Designing a nanobody against Pseudomonas AcpXL

A serine, set just after an aspartate where a loop turns into a helix, is the landmark of this site on the Pseudomonas acyl carrier protein AcpXL. The binder is a nanobody (VHH). Every structure and binding effect described here is computed, not measured.

Target sequence: MSASVTEICIESEVIKLLSGYFSTIQRKISRHSRLVEDLNLDSVDVVEIIMIVDEAFNVELPSHEVEAWRSVVDIIHSVEAARGA

Starting design: QVQLVEYGGGSVQAGGYLRLSCVASGSTSDIILMGWYRQAPGKERELVASIIGGWMKYYADSVKGRFTISRDNAKNTVYLQMNSLKPEDTAVYYCAALVLSRGIYQYWGQGTQVTVSS

Co-folded model of the target and the binder:
Amino acid sequence: MSASVTEICIESEVIKLLSGYFSTIQRKISRHSRLVEDLNLDSVDVVEIIMIVDEAFNVELPSHEVEAWRSVVDIIHSVEAARGA
Amino acid sequence: QVQLVEYGGGSVQAGGYLRLSCVASGSTSDIILMGWYRQAPGKERELVASIIGGWMKYYADSVKGRFTISRDNAKNTVYLQMNSLKPEDTAVYYCAALVLSRGIYQYWGQGTQVTVSS
């Protein structure tokens, strides 16, 4: 199984999870969406995202990475790193 | 094993201000969020403000524009600047911290009383 297939699955699953969480938002979510500037998230939203991601992927997200999240791709990279290490 | 101690509570007149601080000690390296809850008599505890790292913030609608949260990550200290205080802000204010390790764990301070008289 190639690494690129695994990466595509993680990216699409993260975007799917976030799209479900923001089902009342009328904006498209992509890997380039910025958490604050584009999605208008606050710290409560990020805590909920951590819980959703932790449950969905059963991974340990490093606290220093979470504190540095700025865009959806940062979340994807954190999950990829925790799964593929 | 995080311990939280609040400082800065007290009594003020309506329109006044107070600044709360909370110092975290113990195993603090995995704290991702610090924040403030409050509980008035006969009411449920409510989240007032929180901050992830030093920048991503949340405020309850009832305090927006009046309260400001900030965090000194080097000292594991969080601050709540409370301006334009109203009698309805009267409550016990609790510091909280979320630790991200093998899950999310929440720790609480003992609380500090804030009383705003009209």

Numbering runs sequentially along each chain and follows no antibody scheme. At the start, the binder's CDR2 lies against that serine, target S43, while CDR1 reaches target S63 and CDR3 covers target V47, I50 and E60. Each step makes two swaps in the working design, the best binder so far, and is compared with it.

Step 1 swaps D30N in CDR1 and G53S in CDR2. D30 hydrogen-bonds to target S63, and G53 grazes target E67. Honestly, the mutant looks like a wash in the prediction. N30 keeps the hydrogen bond, which evidently needs no charge, and S53 stays peripheral. Neither swap is kept.

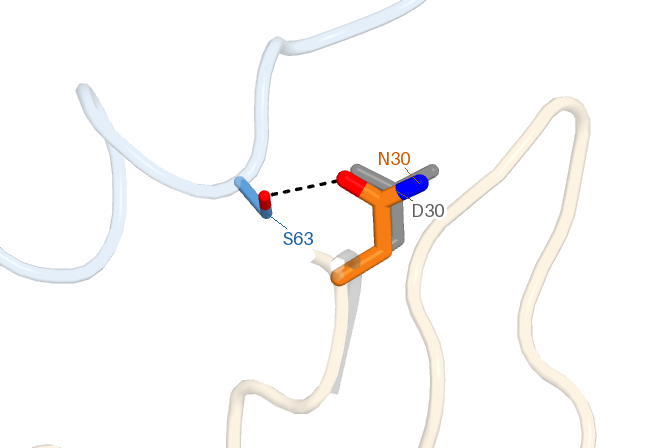
D30N beside target S63, with the old side chain gray, the new one orange and target residues blue, as in all close-ups. In every panel, a dashed line is a polar contact in that particular model; the text counts only contacts that most of the models share.

Step 2 swaps M56F and K57L in CDR2. M56 rests on target D42, S43 and V46, while K57 only brushes D42 and S43. With these swaps, the binder is predicted to bind far more strongly. F56 keeps target S43 and V46 and adds L35, V36, L41 and W69, while L57 remains marginal. The ring probably fills a hydrophobic pocket that methionine only borders, although the swaps are not tested separately. A few contacts elsewhere lapse, including the D30 hydrogen bond. Both swaps enter the working design.

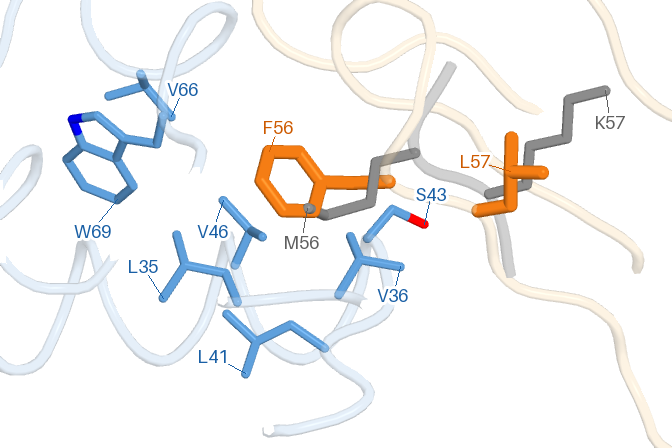
M56F and K57L with target L35, V36, L41, S43, V46, V66 and W69.

Step 3 swaps S50A and F56V in CDR2. S50 makes side-chain and backbone hydrogen bonds to target S43, and F56 occupies the pocket. Per the model, the pair probably impairs recognition severely. No reliable pose emerges, so there are no contacts to read. Losing the hydroxyl, the ring or both could be responsible. The working design stands.

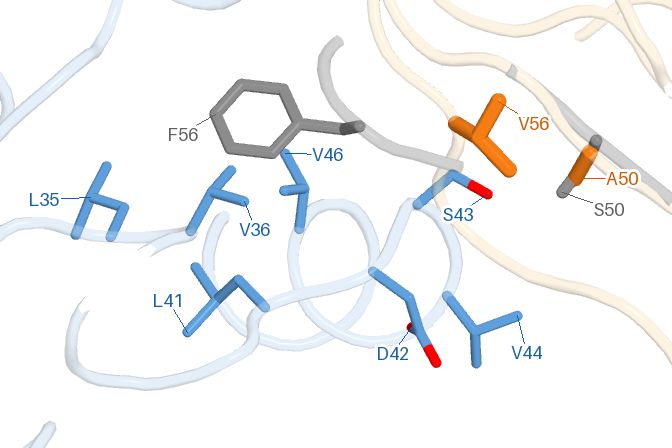
F56V and S50A laid onto the earlier pose, with target L35, V36, L41, D42, S43, V44 and V46.

Step 4 swaps D30G and L57F. D30 now only skims target S63, as L57 does target D42 and S43. Predicted binding stays about level. F57 forms a backbone-to-backbone hydrogen bond with target S43, and G30 remains marginal. Neither side chain seems to contribute much, and neither swap is adopted.

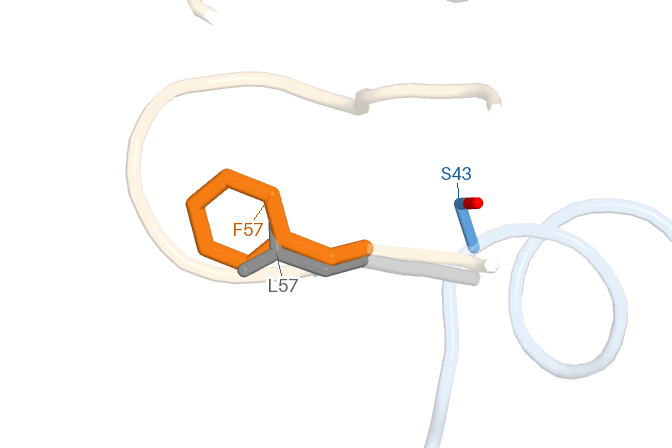
L57F next to target S43.

Step 5 swaps Y58D in CDR2 and L100S in CDR3. Y58 lies against target D42 and V44, its backbone bonded to S43, and L100 leans on target I50. The modelled mutant looks like a large step backward. D58 brings a negative charge close to target D42, and S100 loses the I50 contact. Repulsion and lost hydrophobic packing are both plausible causes. The pair is dropped.

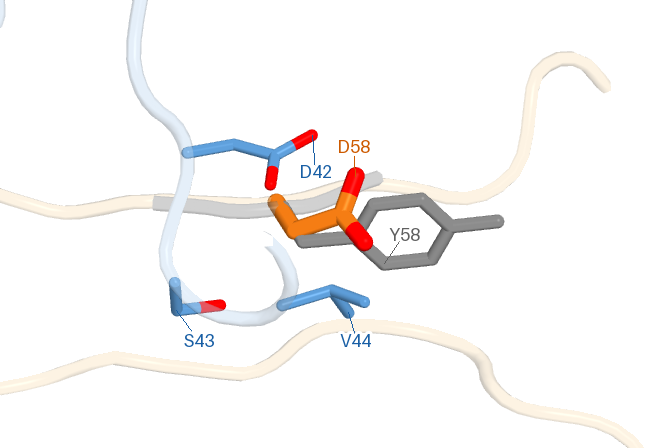
Y58D with target D42, S43 and V44.

Step 6 swaps I32V in CDR1 and F56Q. I32 contacts target S63 and V66, and F56 sits in the pocket. Edited this way, the binder is expected to bind far less strongly. V32 keeps both contacts, but Q56 finds no lasting partner, and the backbone bonds from S50 and Y58 to target S43 disappear. A polar amide is probably a poor substitute for the ring. Neither swap is kept.

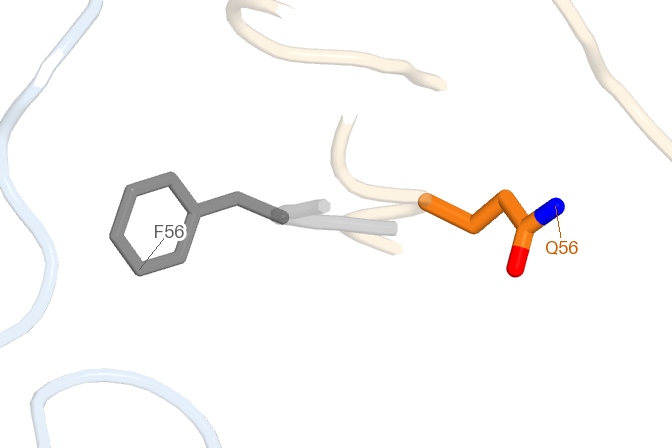
F56Q, with the old binder laid onto the new pose and no target residue near enough to draw.

Step 7 swaps L57T and Y58V. L57 is barely in contact, while Y58 spans target D42 to V44. The model suggests that recognition is badly impaired. T57 gains a backbone bond to target S43, but V58 reaches only D42. Since position 57 accepted a change in step 4, the shorter side chain at 58 is the likelier cause. The working design is unchanged.

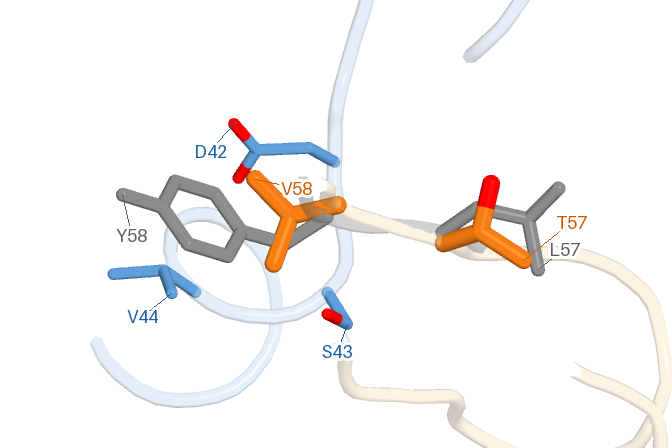
Y58V and L57T with target D42, S43 and V44.

Step 8 swaps F56Y and, in CDR3, R102H. F56 fills the pocket, and R102 forms a salt bridge with target E60. Computed binding holds roughly steady. Y56 retains most of the pocket contacts and hydrogen-bonds to the backbone of target W69, while H102 hydrogen-bonds to E60. The pocket seems to accept either six-membered ring, and the salt bridge looks replaceable. The swaps are not carried forward.

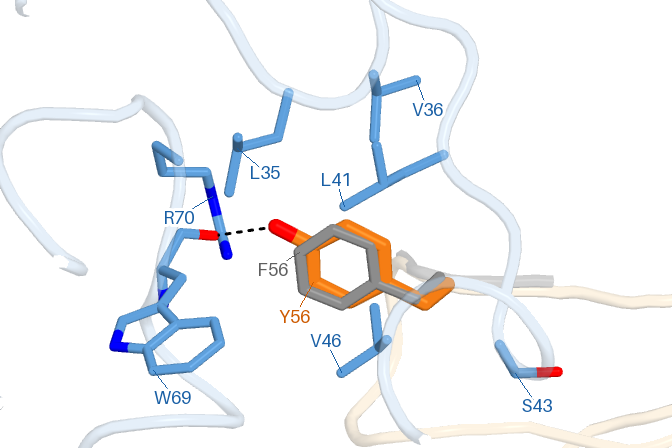
F56Y with target L35, V36, L41, S43, V46, W69 and R70.

Step 9 swaps L33F in CDR1 and F56T. L33 grazes target S43 and V47, and F56 reaches across to target L35 and W69. This mutant looks much worse in the prediction. F33 stays marginal, T56 touches only target D42 and S43, and two backbone bonds to S43 are lost again. Threonine is probably too small and polar for the pocket. Both swaps are discarded.

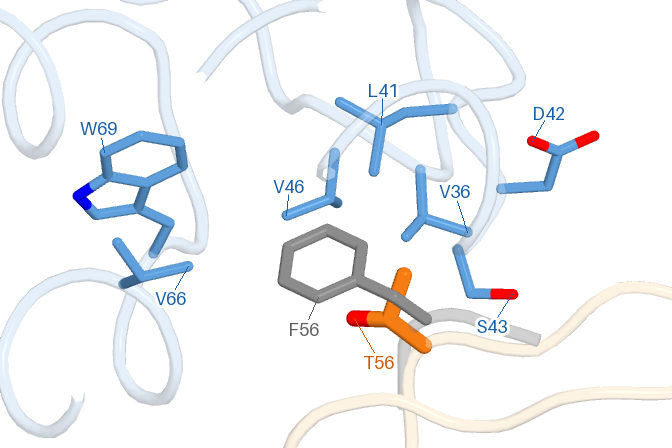
F56T with target V36, L41, D42, S43, V46, V66 and W69.

Step 10 swaps L33Y and Y58Q. L33 sits at the fringe of target S43 and V47, and Y58 covers target D42 and V44. If so edited, the binder is predicted to bind far more weakly. The model settles on no dependable pose. Losing the ring at 58 would fit steps 5 and 7, though Y33 may contribute. The working design stands.

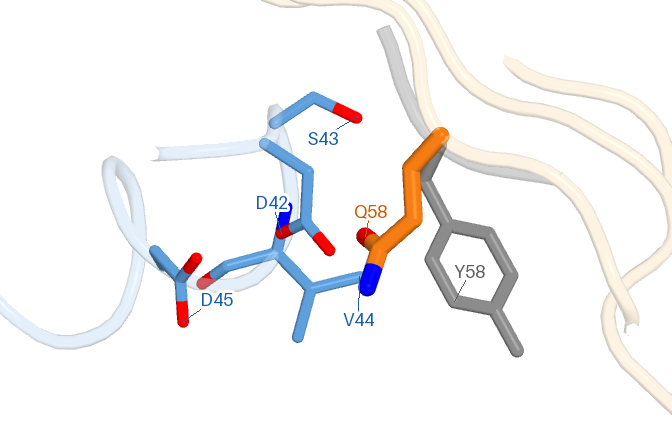
Y58Q laid onto the earlier pose, with target D42, S43, V44 and D45.

Step 11 swaps G53A and G54D in CDR2. G53 grazes target E67, and G54 has no lasting contact. Per the model, the pair probably enhances recognition. Neither new residue adds a contact, but elsewhere binder D30 regains target S63, W55 meets target V36, and framework K75 forms a salt bridge with target E67. Replacing two flexible glycines may steady the loop, though the contacts do not establish this. Both swaps join the working design.

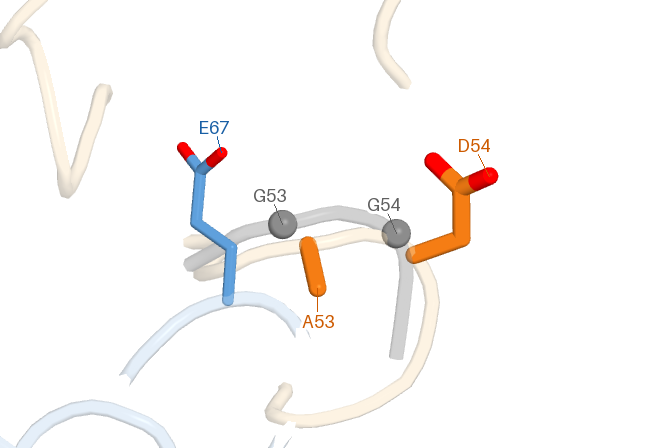
G53A and G54D near target E67.

Step 12 swaps L33Q and R102K. L33 hardly reaches target S43 and V47, and R102 pairs with target E60. Predicted binding stays about the same. Q33 hydrogen-bonds to the backbone of target S43, while Y58 loses its own bond to that serine, perhaps an even trade. K102 rests on E60 without a salt bridge, which again looks optional. Neither swap is kept.

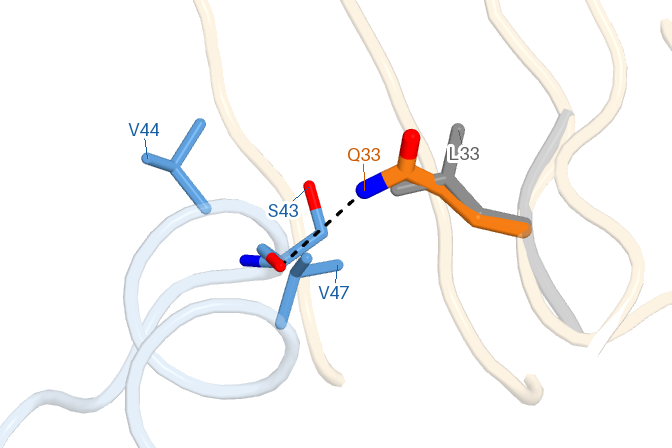
L33Q with target S43, V44 and V47.

Step 13 swaps S29G in CDR1 and I51N in CDR2. S29 skims target S63, and I51 skims target S43. Honestly, the modelled mutant looks like a wash. Both positions remain peripheral. The K75 salt bridge and a hydrogen bond from binder W55 to target W69 vanish, so neither seems essential. The working design is unchanged.

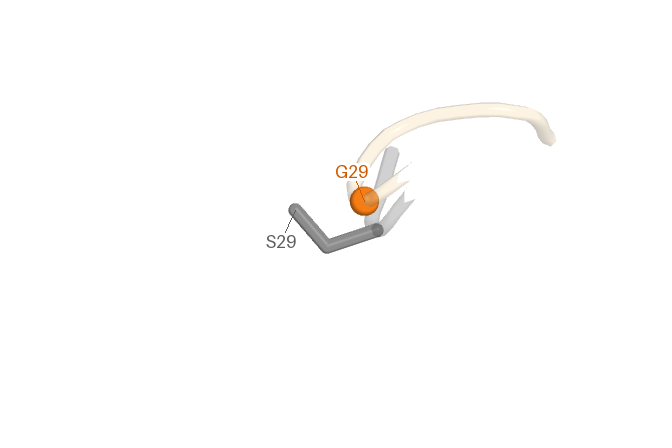
S29G, with no target residue near enough to draw.

Step 14 swaps W55G and Y58N in CDR2. W55 lies on target V36 and R70 and bonds to the W69 backbone, while Y58 covers target D42 and V44. With these swaps, the binder is expected to bind far less strongly. G55 barely reaches V36, whereas N58 still touches D42 and V44 and hydrogen-bonds to D42. That bond apparently cannot offset the loss of two broad aromatic surfaces. The pair is dropped.

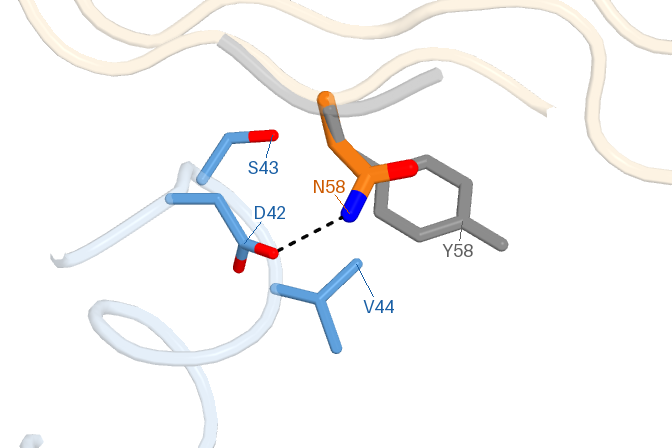
Y58N with target D42, S43 and V44.

Step 15 swaps F56Q and Y58L, replacing the ring in the pocket and the ring over target D42 and V44. According to the model, recognition probably suffers heavily. Q56 again makes no stable contact, L58 touches only target D42, and binder S50 and I52 each lose a contact with target S43. CDR2 seems to loosen without its rings. Neither swap is adopted.

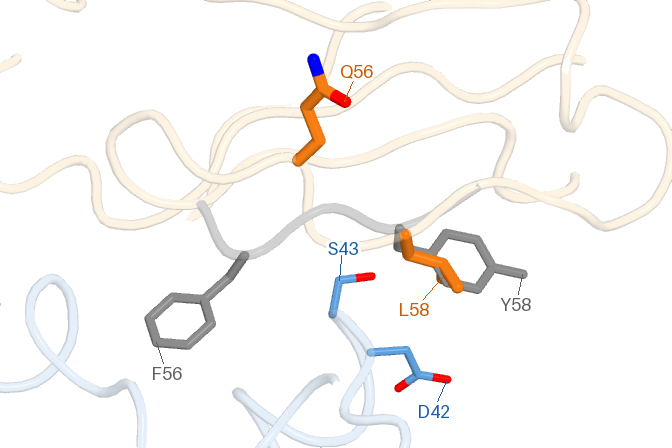
F56Q and Y58L near target D42 and S43, with the old binder laid onto the new pose.

Step 16 swaps L33K and W55S. L33 brushes target S43 and V47, and W55 engages target V36, W69 and R70. Computed binding drops steeply. No trustworthy pose is found. Losing the indole would fit step 14, but a lysine near hydrophobic target V47 could also hurt. The working design stands.

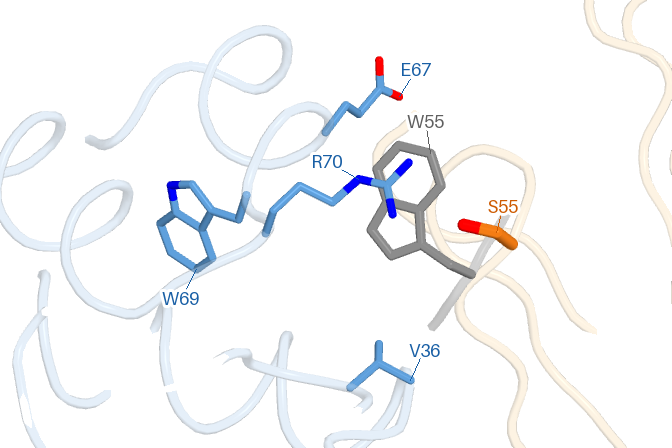
W55S laid onto the earlier pose, with target V36, E67, W69 and R70.

Step 17 swaps D30N and F56W. D30 hydrogen-bonds to target S63, and F56 fills the pocket. The mutant looks like a large step backward in the prediction. N30 barely reaches S63. W56 keeps most pocket contacts and bonds to the backbone of target L41, but shifts from S43 to D42, and W55 loses its bond to target W69. Since D30N was tolerated in step 1, the larger ring may be displacing the loop, though the contacts do not explain so big a loss. Both swaps are discarded.

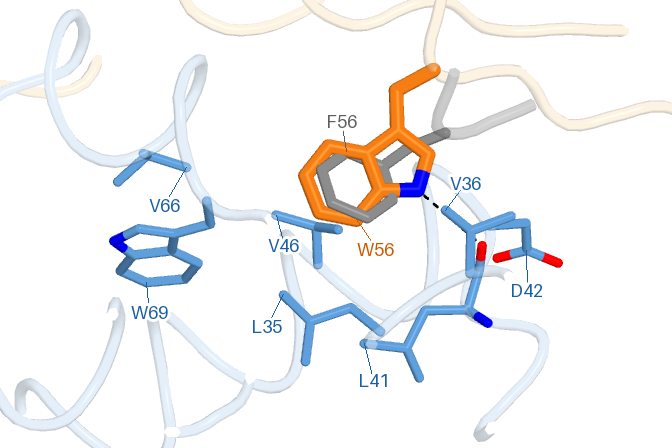
F56W with target L35, V36, L41, D42, V46, V66 and W69.

The best design is the one from step 11, carrying G53A, G54D, M56F and K57L. It is predicted to bind far better than the start, with a confidently modelled interface.

Final design: QVQLVEYGGGSVQAGGYLRLSCVASGSTSDIILMGWYRQAPGKERELVASIIADWFLYYADSVKGRFTISRDNAKNTVYLQMNSLKPEDTAVYYCAALVLSRGIYQYWGQGTQVTVSS

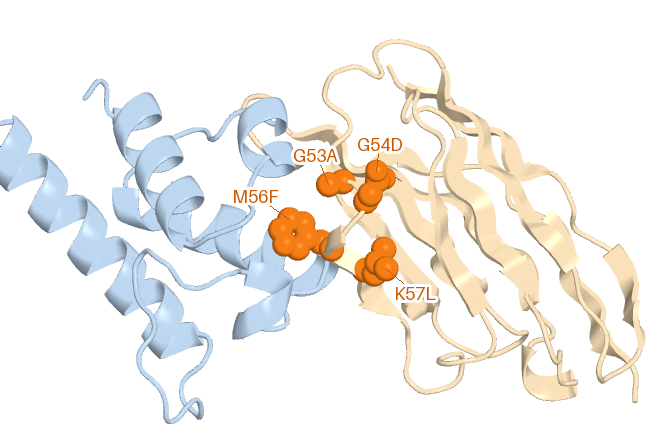
The final complex, with the target pale blue, the binder pale orange and side chains that differ from the start as orange spheres.

The predictions favor an aromatic CDR2 wrapped around target S43. Binder position 56 wants phenylalanine or tyrosine for the pocket of target L35, V36, L41, V46 and W69, and variants with valine, threonine, glutamine or tryptophan there all fare poorly. The models also favor keeping W55 against target V36 and R70, Y58 over target D42 and V44, the S50 hydroxyl at target S43, and hydrophobic L100 on target I50, though none is changed alone. Alanine and aspartate at 53 and 54 are favored as a pair over glycines. Binder positions 29, 30, 51, 57 and 102 tolerate the substitutions tried in at least one pairing. The things to avoid are shrinking the CDR2 aromatics, trading their packing for a lone hydrogen bond, and placing an acid beside target D42.